Designing a minibinder for a bacterial HicB antitoxin

The starting design is an 83-residue minibinder that sits against a domain or chain of HicB, a bacterial type II antitoxin, through strand pairing and side-chain packing.

Target sequence: MPEDISISVIAVELPDGTYRADCPDLGLSATGKNQDSALDGLKEAISKYVEGKGRAEIQLNAVKCMKIKIQVG

Starting design: SELFKRLGLTPEVDRKEDRVIIYFPDGRILPIIFEAEENGRKVPVELSEEEMLRKAAIAVGLFWPEIEQTKEPRVLIRMLLLN

Backbone model:
């Protein structure tokens, strides 16, 4: 299947100068002392999450995660 | 979005720079920068204005305490194309 999976990650500088990266699609997050470190840690977590999972399962979980966050928000 | 209205925020989409600029009632500005990546390489951002605004609202909602406390807040939203 040539279908790509697109996931959004969000990186924000925290008040203490460190960074947090969040993947709301998958409910994953990481922190780091700079933007690249936080993003790299999150990408590693995402890689482990998607490993061994089907594309449809990943997409379904992303829909579930987004529904929950919209309801809270 | 409802979140922007509730917080008194005004969004502006800059399609040329792939940004959503959020204007605060107190005069602060929050640039929300969009990037896209495939296999570690930068690729064009292919989001509609509606999608950019929706993702911006999600980011503001998730990080509001941090954003509110920061004098010059910045947010990066990166689309990872997993292949």
């Amino acid at each position: 299947m040539p279908e790509d999976i697109s996931i959004s990650v969000i990186a924000v500088e925290l008040p203490d100068g460190t960074y947090r990266a969040d993947c709301p699609d998958l409910g994953l997050s990481a922190t780091g002392k700079n933007q690249d470190s936080a993003l790299d840690g999150l990408k590693e977590a995402i890689s482990k999450y998607v490993e061994g999972k089907g594309r449809a399962e990943i997409q379904l979980n992303a829909v579930k995660c987004m529904k929950i966050k919209i309801q809270v928000g | 979005s409802e979140l922007f209205k509730r917080l008194g925020l005004t969004p502006e989409v800059d399609r040329k720079e792939d940004r959503v600029i959020i204007y605060f009632p107190d005069g602060r500005i929050l640039p929300i920068i969009f990037e896209a990546e495939e296999n570690g390489r930068k690729v064009p951002v292919e989001l509609s204005e509606e999608e950019m605004l929706r993702k911006a609202a999600i980011a503001v909602g998730l990080f509001w305490p941090e954003i509110e406390q920061t004098k010059e807040p910045r947010v990066l939203i990166r689309m990872l194309l997993l292949n």

The binder's fourth strand runs antiparallel to a target strand, with binder residues L76, R78, L80 and L82 making backbone hydrogen bonds to target residues A11, V9, I7 and I5. Its second helix lies across the target's sheet, around I10, V12 and R20. Every structure and binding effect here is computed rather than measured. Mutations are always in the binder, and each candidate is built on the running best and compared with it.

1. Q69, in the second helix, grazes the target's P15, and V75, in the fourth strand, packs against the target's V12. In which direction does Q69M/V75L push predicted binding? Downward. M69 rests on P15 and L75 still meets V12, so the contacts offer no explanation, and neither mutation can be singled out.

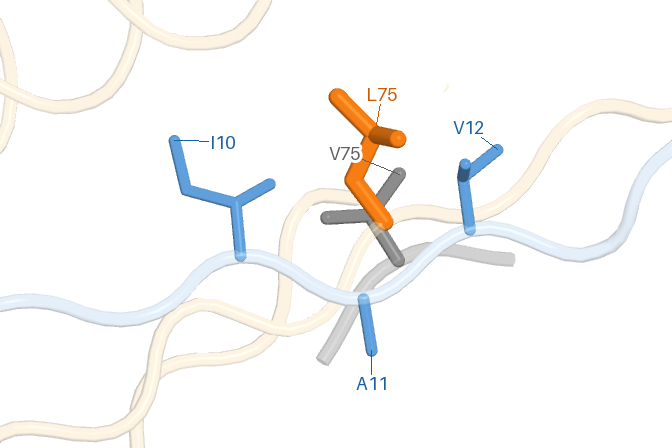
V75L near target residues I10, A11 and V12, with the old side chain gray, the new one orange and the target's residues blue. The close-ups each come from a single predicted structure, whose polar contacts are dashed; the description keeps to bonds found in a majority of the models.

2. F63, in the second helix, lies against the target's I10, V12, R20 and D22. How does F63L change modelled binding? It erodes it severely, leaving no reliable placement for the binder. Leucine probably cannot match the ring's broad coverage, and it offers no polar group to the charged residues in return.

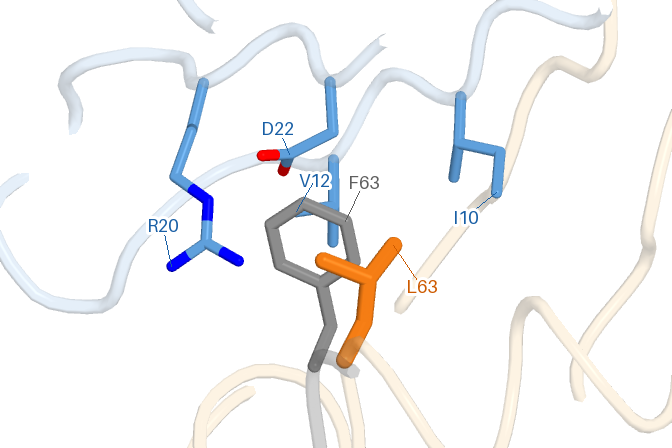
F63L with target residues I10, V12, R20 and D22.

3. E66, in the second helix, touches the target's L14 and P15 and forms a salt bridge with its R20. M79, in the fourth strand, rests on the target's S8. How is the computed favourability of binding affected by E66F/M79W? It goes down sharply, and the complex becomes uncertain. Phenylalanine cannot keep the salt bridge and tryptophan may crowd the paired strands, so either could be responsible.

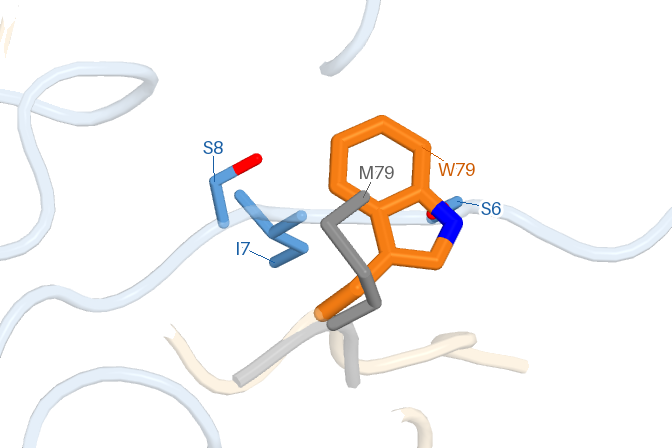
M79W, laid onto the earlier design's pose, with target residues S6, I7 and S8.

4. A59, in the second helix, packs against the target's I10, while L82 both pairs with and packs against the target's I5. Which way does A59V/L82K push predicted binding? Steeply downward, with no dependable binding arrangement. Valine may be too bulky for the space by I10, or lysine's charge may sit badly beside the nonpolar I5.

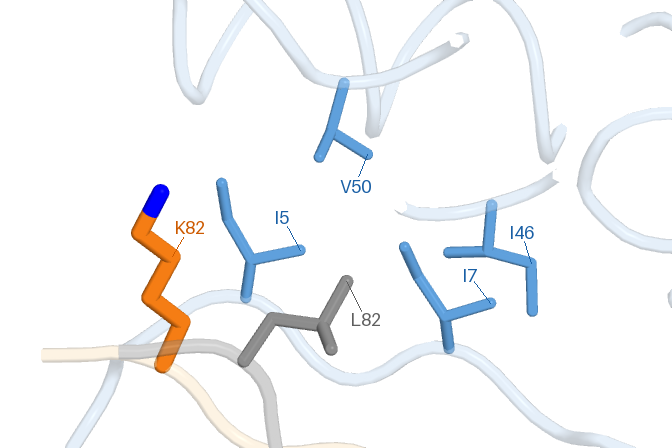
L82K with target residues I5, I7, I46 and V50.

5. R6, in the first helix, has no lasting contact with the target. What does R6W do to expected binding? It erodes it badly, and the binder no longer settles convincingly on the target. The contacts do not explain this, though an effect on the binder's own fold is possible.

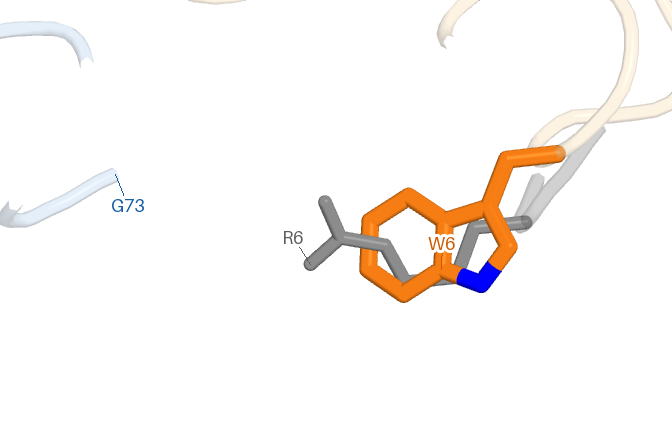
R6W with target residue G73.

6. K55, in the second helix, hydrogen-bonds to the target's S8. How is the computed favourability of binding affected by K55H? It drops a long way, and no trustworthy complex emerges. Histidine is shorter and less flexible than lysine, so it may fail to reach the serine hydroxyl.

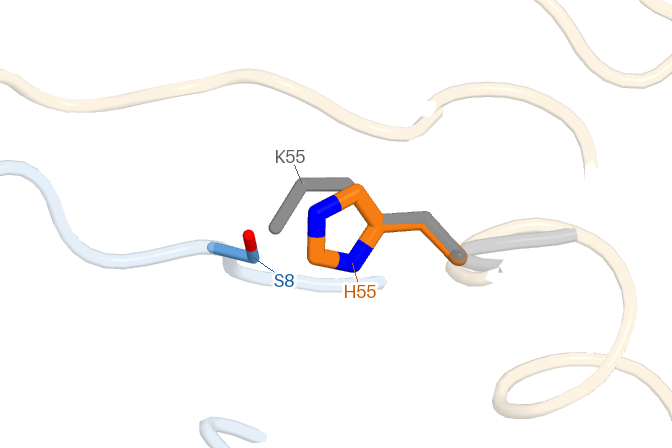
K55H, laid onto the earlier design's pose, with target residue S8.

7. R78 pairs its backbone with the target's V9, and its positive side chain lies near the target's K43. In which direction does R78Q push predicted binding? Upward. Q78 keeps the pairing and hydrogen-bonds to K43, although the binder's I77 loses its packing on the target's I10. Replacing a repulsion between like charges with a hydrogen bond is the likely gain. R78Q joins the running best.

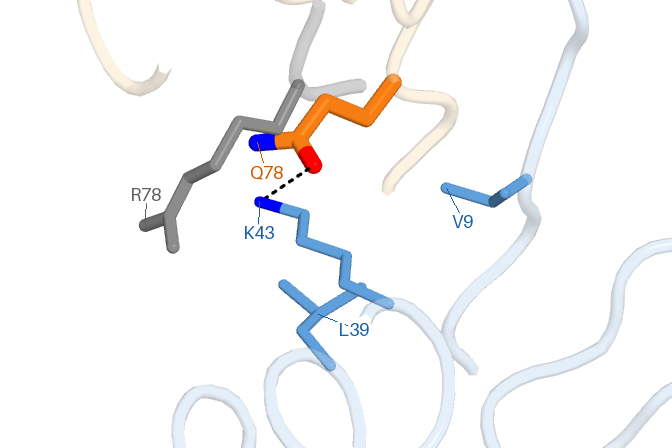
R78Q with target residues V9, L39 and K43.

8. I77, in the fourth strand, now only brushes the target's V9 and I10. How does I77H change modelled binding? It erodes it greatly, leaving the binder's position in doubt. Such light contacts hardly account for the loss. Isoleucine favours strand structure, so it may help hold the pairing strand in shape.

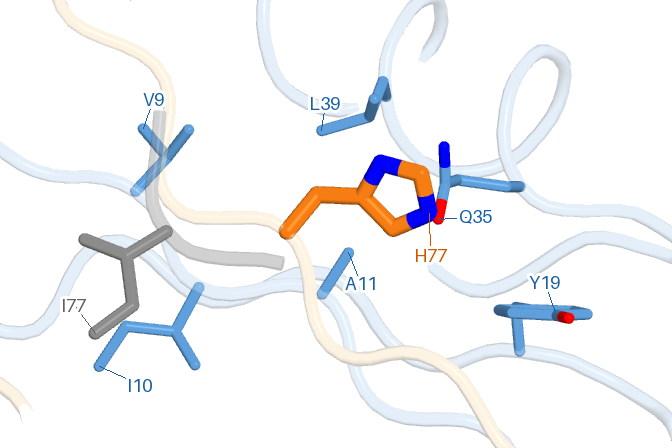
I77H, laid onto the earlier design's pose, with target residues V9, I10, A11, Y19, Q35 and L39.

9. F63 still covers the target's I10, V12, R20 and D22, and L81, in the fourth strand, packs against the target's S6. How is the computed favourability of binding affected by F63N/L81K? It goes up. N63 touches V12 and hydrogen-bonds to R20, while K81 packs against the target's D4 and forms a salt bridge with it. Asparagine may make up for the missing ring with a polar bond that leucine could not supply, but the credit cannot be divided between the mutations. Both carry forward.

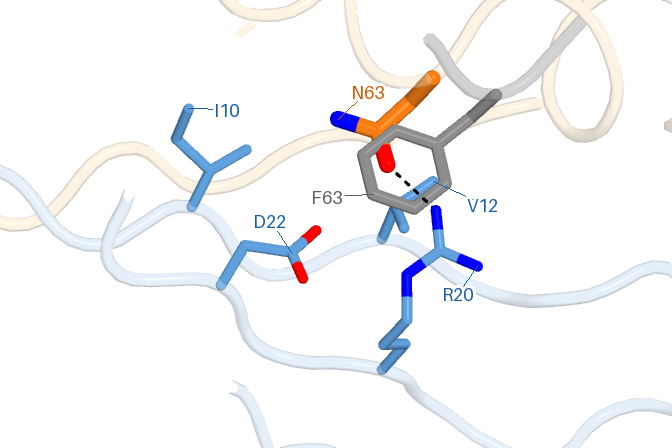
F63N with target residues I10, V12, R20 and D22.

10. E37, in the third strand, forms a salt bridge with the target's K43, and E66 forms one with the target's R20 while touching L14 and P15. Which way does E37V/E66R push predicted binding? Downward. V37 has no persistent target contact, and R66, though still on L14, puts positive charge beside R20. The binder also loses N63's bond to R20 and Q69's packing on P15. Poorer charge matching is the likely cause, at either site or both.

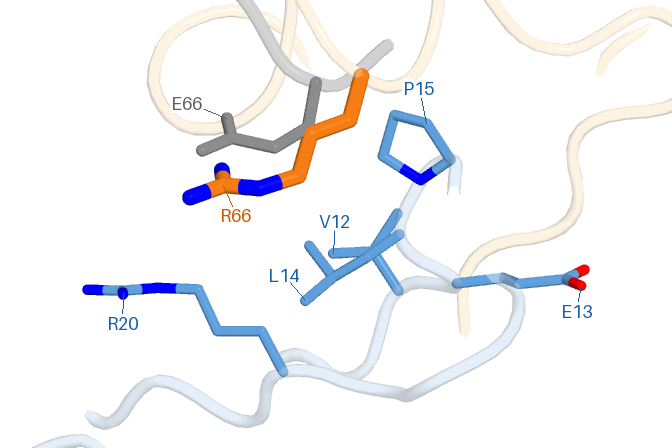
E66R with target residues V12, E13, L14, P15 and R20.

11. I67, in the second helix, makes only glancing contact with the target's V12. What does I67W do to expected binding? It erodes it severely. Yet W67 packs against V12, the binder's I58 meets the target's M66, and the binder's R74 gains a backbone bond to the target's E13, while Q69 leaves P15. The large ring may displace the helix, and the added contacts evidently do not compensate.

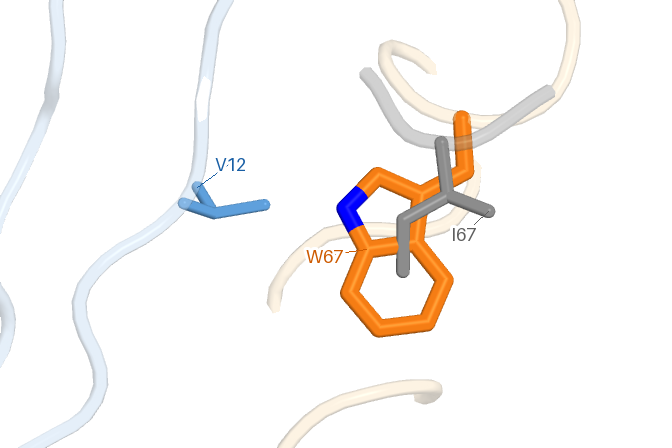
I67W with target residue V12.

12. K81 lies against the target's D4 and forms a salt bridge with it. How is the computed favourability of binding affected by K81R? It is essentially unaffected. R81 keeps the packing without the salt bridge, suggesting that this particular bond is not essential. The running best retains lysine.

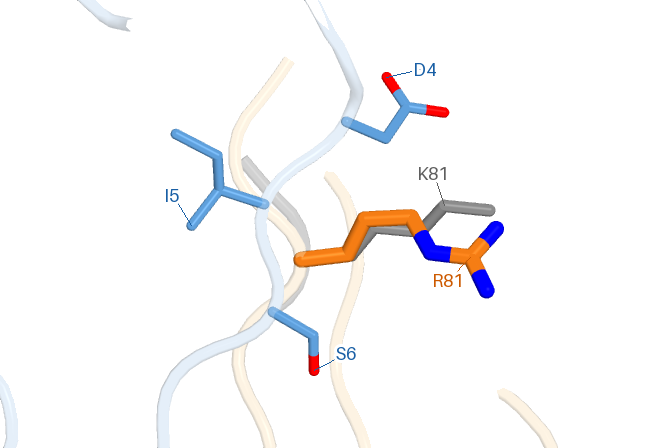
K81R with target residues D4, I5 and S6.

13. M79 rests on the target's S8, and L82 pairs with the target's I5 while packing against I5 and I7. In which direction does M79E/L82F push predicted binding? Upward. E79 keeps its packing and adds a hydrogen bond to S8, and F82 retains leucine's partners. A carboxylate suits the serine hydroxyl and a ring may cover the two isoleucines more fully, but neither is tested alone. Both enter the running best.

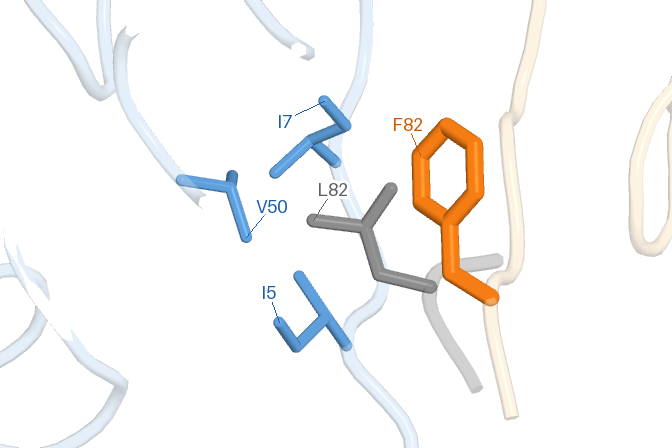
L82F with target residues I5, I7 and V50.

14. I58, in the second helix, now has no regular target contact, and V75 just skims the target's I10, A11 and V12. How does I58W/V75I change modelled binding? It leaves it about as is. W58 reaches the target's S8, I10 and P24, I75 skims the same residues as valine, and Q78 gains packing on the target's L39. The contacts do not reveal why this brings no benefit. Neither mutation is kept.

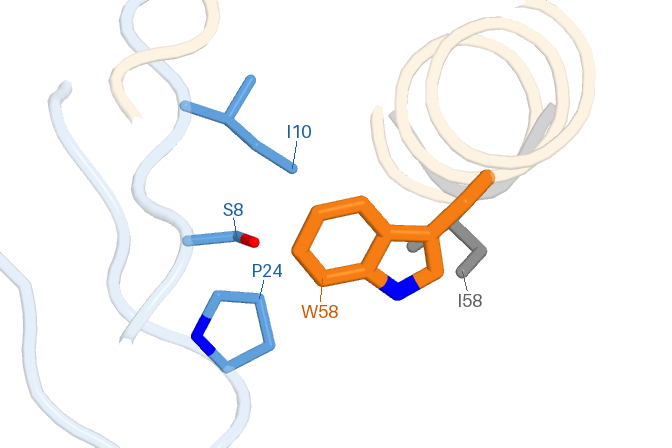
I58W with target residues S8, I10 and P24.

15. A59 packs against the target's I10, and F82 covers the target's I5 and I7. How is the computed favourability of binding affected by A59T/F82R? It goes down sharply. T59 still meets I10, and the binder's I77 regains contact there. R82 keeps its backbone bond but trades the isoleucines for packing and a salt bridge with the target's D4. Lost nonpolar packing may be the cost, but as in candidate 4, a charge at 82 arrives with a branched residue at 59, so the causes stay entangled.

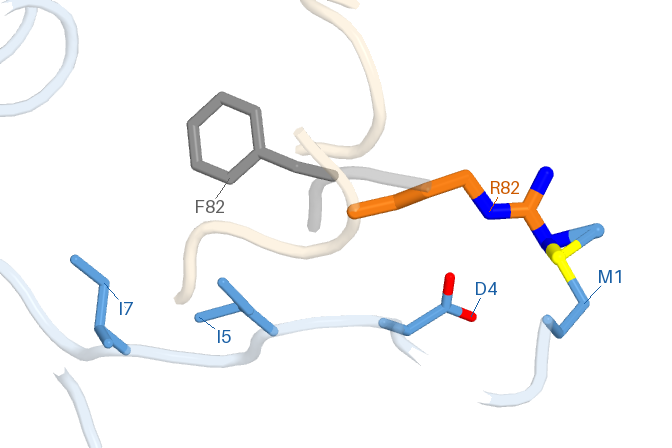
F82R with target residues M1, D4, I5 and I7.

16. E37 still forms its salt bridge with the target's K43. Which way does E37I push predicted binding? Downward. I37 makes no sustained target contact, and the bridge from the binder's K81 to the target's D4 also disappears. Together with candidate 10, this suggests that K43 is better served by an acidic partner than a nonpolar one.

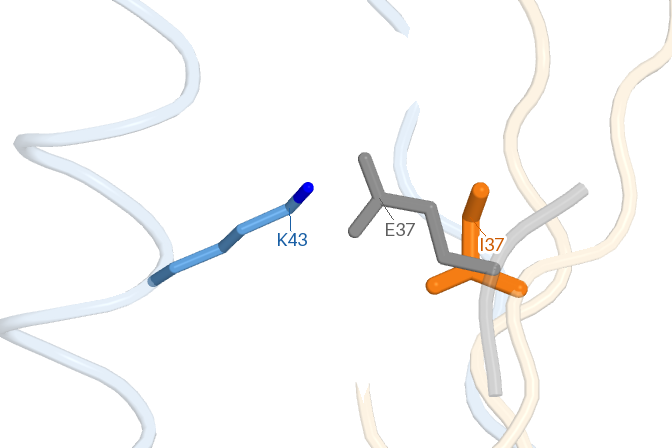
E37I with target residue K43.

The best design overall is candidate 13, which carries F63N/R78Q/M79E/L81K/L82F. It has a confidently modelled interface and is predicted to bind far better than the starting design.

Final design: SELFKRLGLTPEVDRKEDRVIIYFPDGRILPIIFEAEENGRKVPVELSEEEMLRKAAIAVGLNWPEIEQTKEPRVLIQELKFN

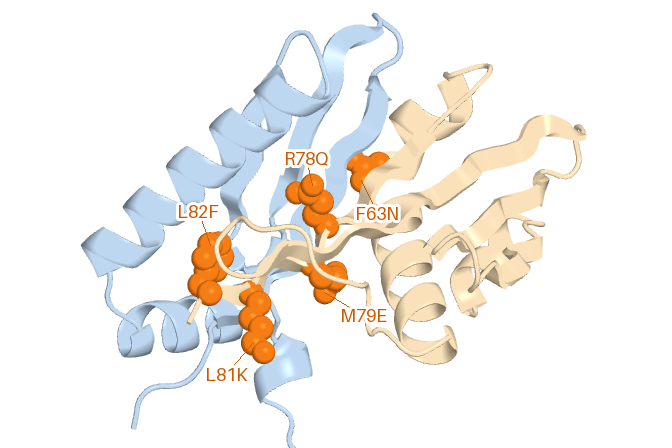
The whole final complex, with the target pale blue, the binder pale orange and side chains that differ from the start as orange spheres.

The predictions favour a binder that pairs its backbone with the target's I5, I7, V9 and A11 through positions 82, 80, 78 and 76, with nonpolar side chains at 80 and 82 against the target's I5, I7 and V9. The clearest side-chain preferences surround the target's K43, which is best met by an acid at 37 and neutral glutamine rather than arginine at 78. The target's S8 suits a long hydrogen-bond donor at 55.

Combined mutations lend less direct support to glutamate at 79 beside S8, asparagine at 63 and glutamate at 66 facing R20, and small alanine at 59 over I10. Lysine and arginine serve about equally at 81, beside the target's D4.

The predictions argue against positive charge beside K43 or R20, leucine at 63, histidine at 55 or 77, tryptophan at 6 or 67, and a charged residue at 82 combined with a larger one at 59. Bulk that merely adds contacts brings no predicted gain.